The starting design was a helical minibinder of 73 residues, set against an EVE domain-containing protein from Eubacteriales.

Target sequence: MRKFLTPFNINKYDAISAYNSLDEIDWTIRTKMKVGDEVYFYCSNPIQKVLMKGVVTKAEVTFDEMIDDSKFYKNEKDVKVDNGRNYIRIKILNIYSKDKSDLLTFEYLKDNGLKGYIQSAQMLDKNKELYDYINKVDNM

Starting binder sequence: SLMTVEEFKEKLEELAKKIQNGEIDEEDLDEYLRKNPENVLKFLEEYDGDFDPSKPMDEQIDTVFEIMQELFQ

Modelled complex:
Amino acid sequence: MRKFLTPFNINKYDAISAYNSLDEIDWTIRTKMKVGDEVYFYCSNPIQKVLMKGVVTKAEVTFDEMIDDSKFYKNEKDVKVDNGRNYIRIKILNIYSKDKSDLLTFEYLKDNGLKGYIQSAQMLDKNKELYDYINKVDNM
Amino acid sequence: SLMTVEEFKEKLEELAKKIQNGEIDEEDLDEYLRKNPENVLKFLEEYDGDFDPSKPMDEQIDTVFEIMQELFQ
């Protein structure tokens, strides 16, 4: 089963509140994923840490099939994006406690195998050091 | 305007840093790439070993994201 690290911007979309209200959310993630793939959600500035873990429940969700999460967007212009691309449905598995998320900051990830930047979804299976670190924290 | 491949690479790294810092997100980068298709193709001609200019722009943009993940390590 594959694992992915993907960023979200809480200044545009409040994924934390969204997953407290909805069990599943449809994401605009470019990387192809399969049902059962796990996703770690990294929140960019100001939080800069992994806050949540989910699992892919549907890999090709059309715009017409989308779960309505419009109220969690900060700006209405960001809600309505139909560019002909499919979405990935991801069910929440874990919203991490402070103890775990404080070990998954950008700096801790960099110290434990993260290379470059977190600009889009990346496959952790290709980065064994980071894969092992995130799994260790996740299993605490 | 049309940048050199190296200027475009530098721009992509700048945008990756901005995404990391929360100033923009992946959709902002997608929009930038769609507005600069000639630079995308020129960049991919240099960096994509499987470059095929006849592919849809959506696939070309996806390839840019993949290359960026490897290029700025």

All structures and outcomes here were computed, and none was tested by experiment.

Binder helix 1 lay along target Y117, with its Q20 reaching target Y42 and F106. The following loop passed target N9 and K12. Acidic residues in helices 2 and 4 paired with target R30, and helix 4 also covered target Q119 to Q122. Each step was compared with the template, meaning the best design so far.

Step 1 made the mutation D30E in helix 2, where the aspartate had formed a salt bridge with target R30. This was expected to make little difference. The longer glutamate kept that bridge and also reached target R85, but the added pairing brought no clear gain, and the template stayed.

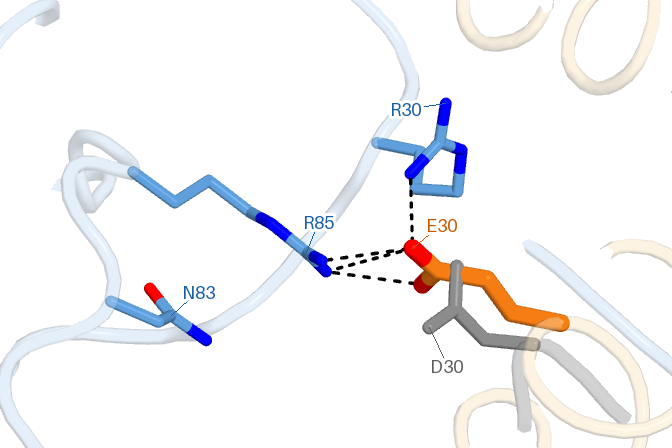
D30E near target R30 and R85, with the old side chain gray, the new one orange and target residues blue. Dashes in these pictures mark polar contacts in a single prediction; the description keeps to bonds found in a majority of the models.

Step 2 combined L2K with K17V. Binder L2 had no lasting contact with the target, while K17 rested against target Y117. The pair was expected to leave binding much as it was. K2 remained out of contact, and valine still met the tyrosine ring, perhaps replacing the hydrocarbon part of the lysine.

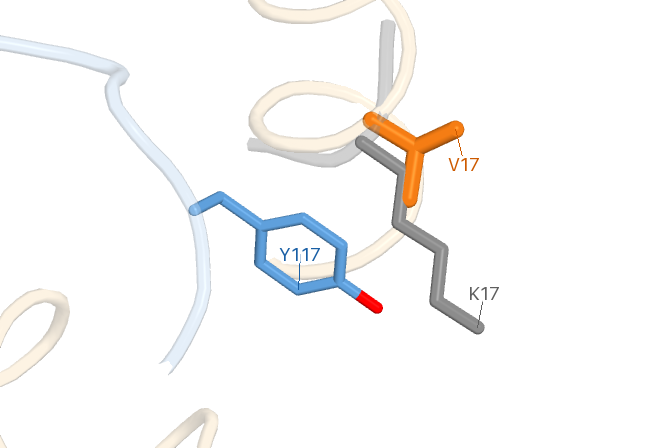
K17V beside target Y117.

In step 3, E27K reversed the charge of a helix 2 residue that only grazed target T28. The mutation was expected to hurt. The variant could not be placed reliably, so its contacts were unknown. Repulsion was a plausible cause, since this part of the binder faced target K12, R30 and R85.

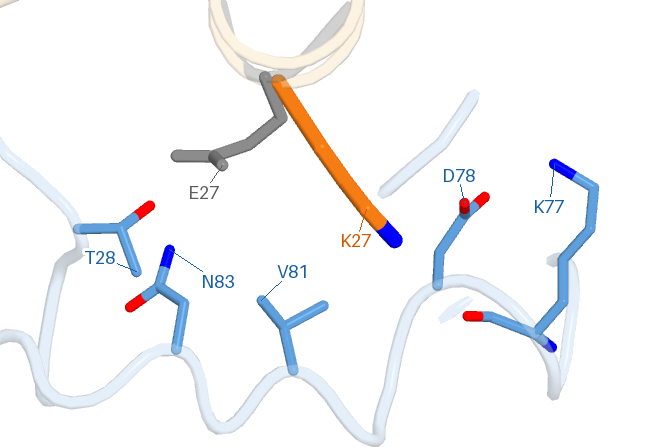
E27K, laid onto the earlier design's pose, with target T28, K77, D78, V81 and N83.

Step 4 tried K17V alone, again replacing the lysine against target Y117. No real change was expected. Valine preserved the contact, suggesting that the position did not need a positive charge.

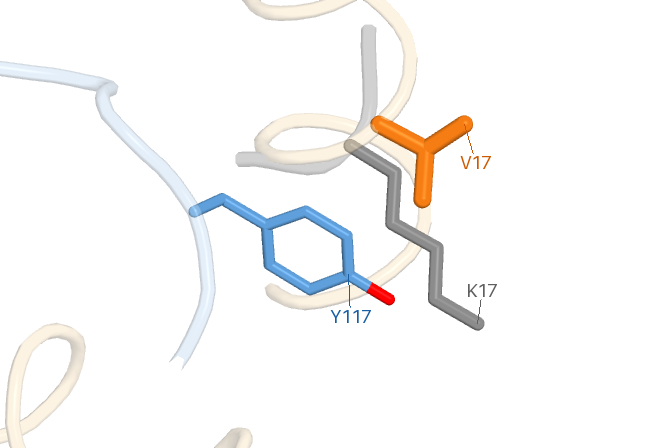
K17V and target Y117.

Step 5 altered helix 4 with D58S and F65D. Binder D58 had brushed target R30, and F65 had lain against target R30 and S120. Together the mutations were expected to be neutral. S58 made no stable contact, while D65 formed a salt bridge with target R30 and a backbone hydrogen bond to target Q119. Polar contacts may have compensated for the lost aromatic packing.

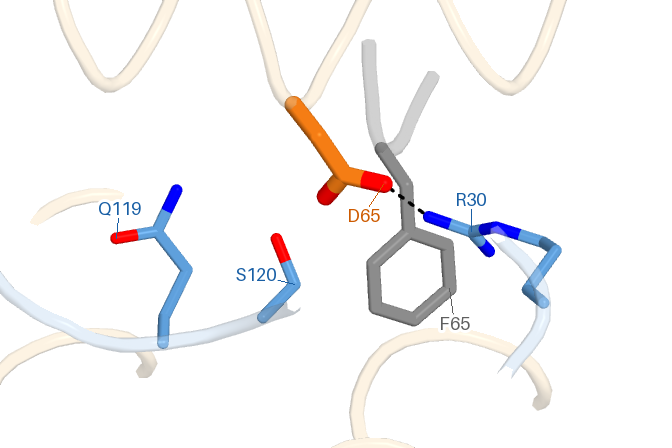
F65D with target R30, Q119 and S120.

Step 6 introduced I24G in the loop after helix 1, where the isoleucine had made only glancing contact with target N9. It was expected to help greatly. The backbone of G24 now hydrogen-bonded to target N9, and binder E26 and D58 gained hydrogen bonds at target R30, with D58 adding a salt bridge. Glycine can adopt backbone angles that a branched residue cannot, which probably let the loop settle closer. This design became the template.

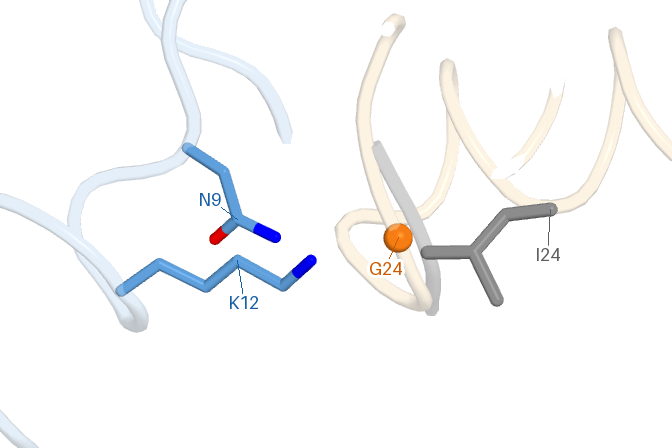
I24G near target N9 and K12.

Step 7 paired G24I, at the glycine bonded to target N9, with E46K, at a helix 3 position away from the interface. The combination was expected to hurt. The bond to target N9 disappeared, as did the hold of binder D58 on target R30, while K46 made no lasting contact. Given step 6, the returning isoleucine was the likelier cause, though E46K was never tested alone.

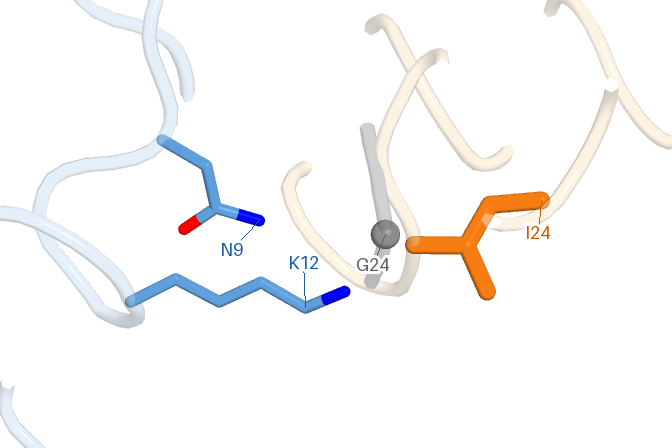
G24I near target N9 and K12.

Step 8 brought together Q20E and D30E. Binder Q20 had hydrogen-bonded to target Y42 and the backbones of N45 and I118, and touched target F106. Binder D30 by now bridged target R30 and R85. The pair was expected to help, and both entered the template.

E20 gave up the bond to target I118 but added one to Q48, and it nestled among target Y42, F106 and Y117. E30 kept its bridges and leaned against target R30, while binder G22 gained a backbone bond to target N11. A carboxylate is a good acceptor for tyrosine and glutamine donors, and D30E had been neutral earlier. That pointed toward Q20E, but the earlier template differed, so the credit remained uncertain.

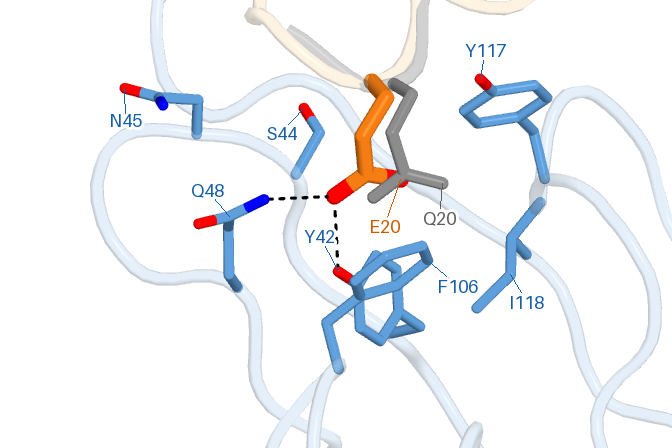
Q20E among target Y42, N45, Q48, F106, Y117 and I118.

Step 9 shortened an acid with E27D, where the glutamate had formed a salt bridge with target K12. Binding was expected to stay about the same. Aspartate kept that partner and added target R85. Read alongside E27K, this suggested that charge mattered more than length here. The template retained E27.

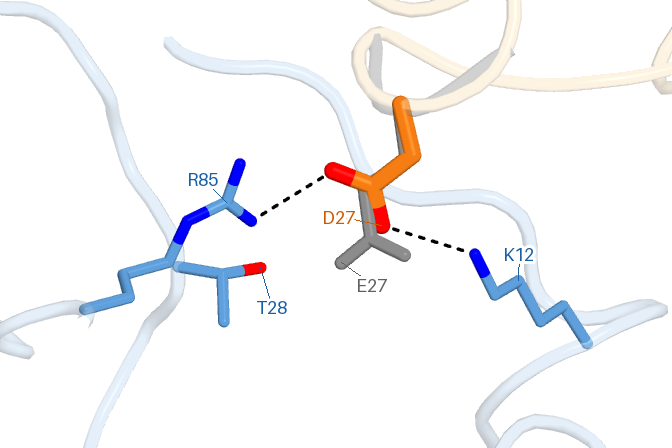
D27 from E27D with target K12, T28 and R85.

Step 10 placed Q73E at the binder's C-terminus, which had scarcely reached target G116. This mutation was expected to help, and it was carried forward. E73 used its backbone to hydrogen-bond with target K110 and the backbone of target G116. Its side chain formed no salt bridge, so the benefit may have come from extra negative charge drawing the tail toward a lysine-bearing surface.

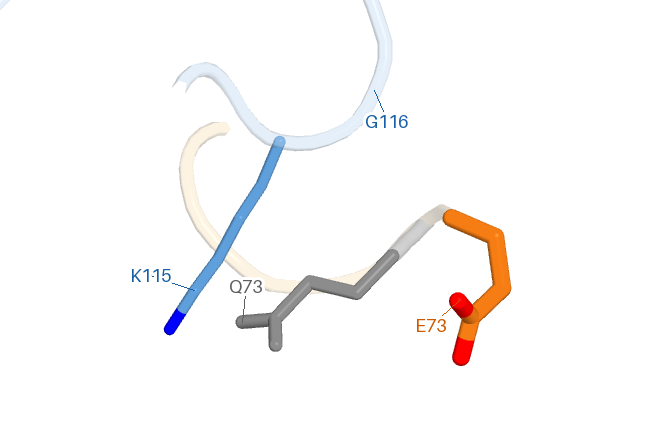
Q73E beside target K115 and G116.

In step 11, E26D shortened a helix 2 residue that had touched target R30 and S120 and hydrogen-bonded to the R30 backbone. It was expected neither to help nor to hurt. D26 retained only the contact with target S120, while binder M68 gained a backbone bond to target Q119. The longer reach seemed dispensable or compensated, and E26 stayed in the template.

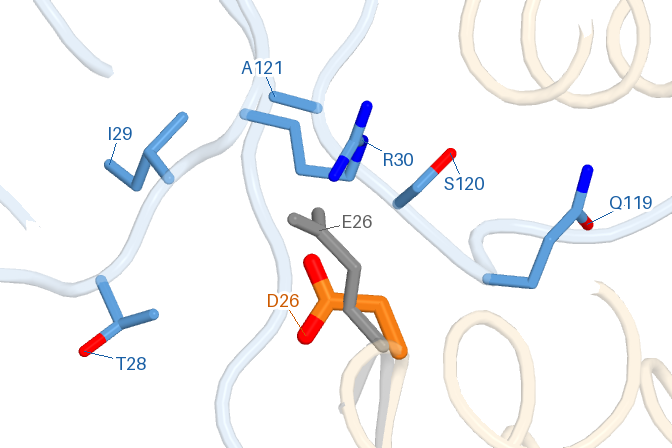
E26D with target R30, Q119 and S120.

Step 12 made E30Q, removing the charge from the residue that bridged target R30 and R85. It was expected to hurt badly. Glutamine still touched and hydrogen-bonded to target R30, but the salt bridges were gone, and binder E26 and I61 lost contacts with that arginine too. Since glutamine is nearly the size of glutamate, and aspartate had also served, negative charge was the likely requirement.

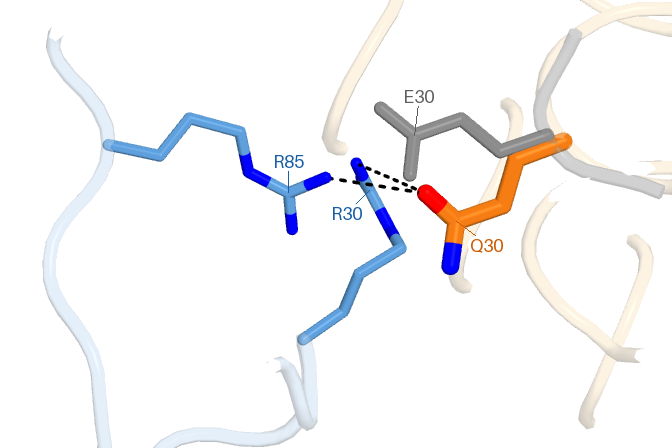
E30Q facing target R30 and R85.

Step 13 put G22N into the loop, where the glycine backbone had hydrogen-bonded to target N9 and N11. The change was expected to hurt severely. Asparagine touched target N9 and bonded to target S44 and the N45 backbone, but the original bonds vanished, and binder E20 lost its packing with target F106 and Y117. The added side chain probably displaced the loop and its neighbour, at a cost the new bonds did not repay.

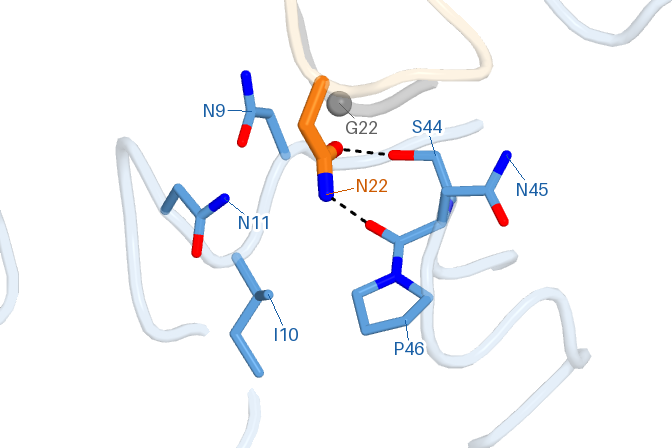
G22N among target N9, N11, S44 and N45.

Step 14 added a hydroxyl through F72Y, at a tail residue joined backbone to backbone with target G116. Little effect was expected. Tyrosine kept the same bond, and its hydroxyl found no partner on the target. The template kept F72.

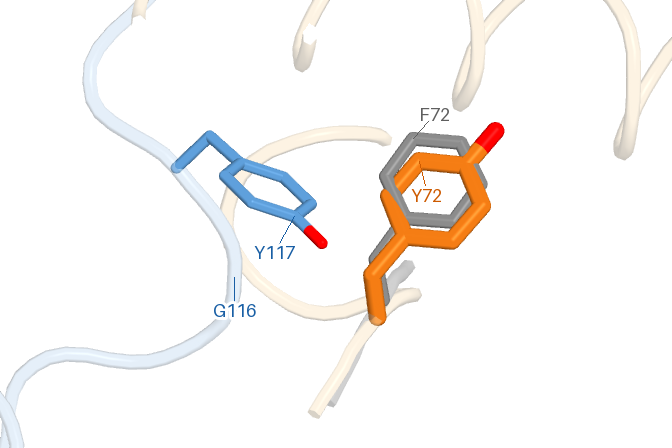
F72Y beside target G116 and Y117.

Step 15 replaced that same phenylalanine, bonded to target G116, through F72V. This was expected to hurt. Valine lost the bond and only skimmed target K115, while binder E73 let go of target K110. Since either aromatic residue had served, a large ring may have positioned the tail in a way that small, branched valine could not.

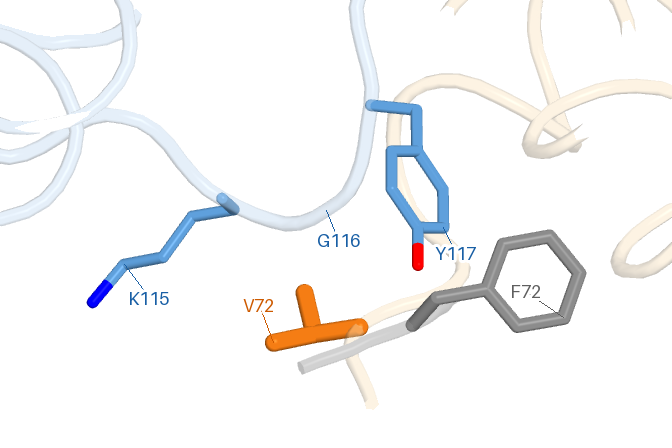
F72V with target K115, G116 and Y117.

Step 16 combined E20D and E73Y. Binder E20 had bonded to target Y42, N45 and Q48 amid the aromatic rings, and E73 had held target K110 and G116. Together they were expected to hurt greatly. D20 kept its hydrogen bonds but lost packing with target Y42 and F106, and binder G22 lost target N11. Y73 rested against target K115 without the earlier backbone bonds. Either the shorter acid or the loosened tail could have been responsible.

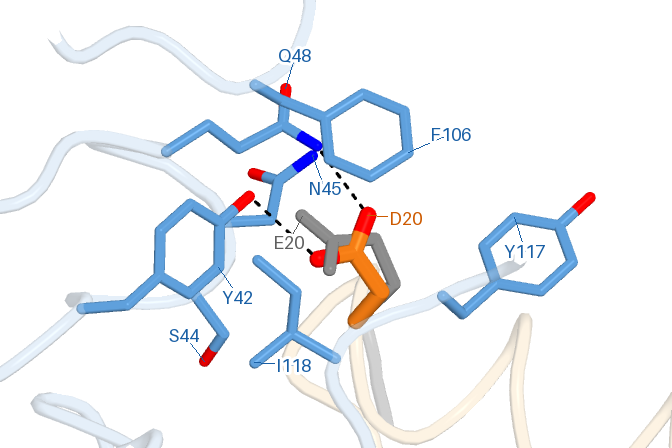
E20D among target Y42, N45, Q48, F106 and Y117.

The best design overall was the template from step 10, carrying Q20E, I24G, D30E and Q73E. Its interface was modelled with confidence, and it was predicted to bind far better than the starting design.

Final binder sequence: SLMTVEEFKEKLEELAKKIENGEGDEEDLEEYLRKNPENVLKFLEEYDGDFDPSKPMDEQIDTVFEIMQELFE

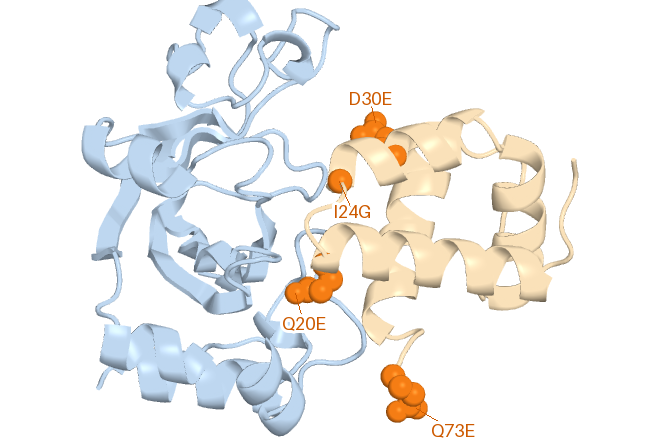
The whole final complex, with the target pale blue, the binder pale orange and side chains that differ from the start as orange spheres.

For this target, the predictions favored an acidic binder face with a closely fitting loop. Binder position 30 needed a negative charge for target R30 and R85, and position 27 accepted either acid near target K12. Glycines at binder positions 22 and 24 let the backbone meet target N9 and N11. Glutamate was favored at position 20, among target Y42, Q48, F106 and Y117, although it was only ever changed alongside another residue. In the tail, an aromatic residue at 72 and glutamate at 73 suited target G116 and K110. Binder positions 17 and 26 tolerated the replacements tried.

The predictions argued against adding side chains at the loop glycines, neutralizing position 30, placing lysine at 27, putting valine at 72, or combining a shorter acid at 20 with tyrosine at 73.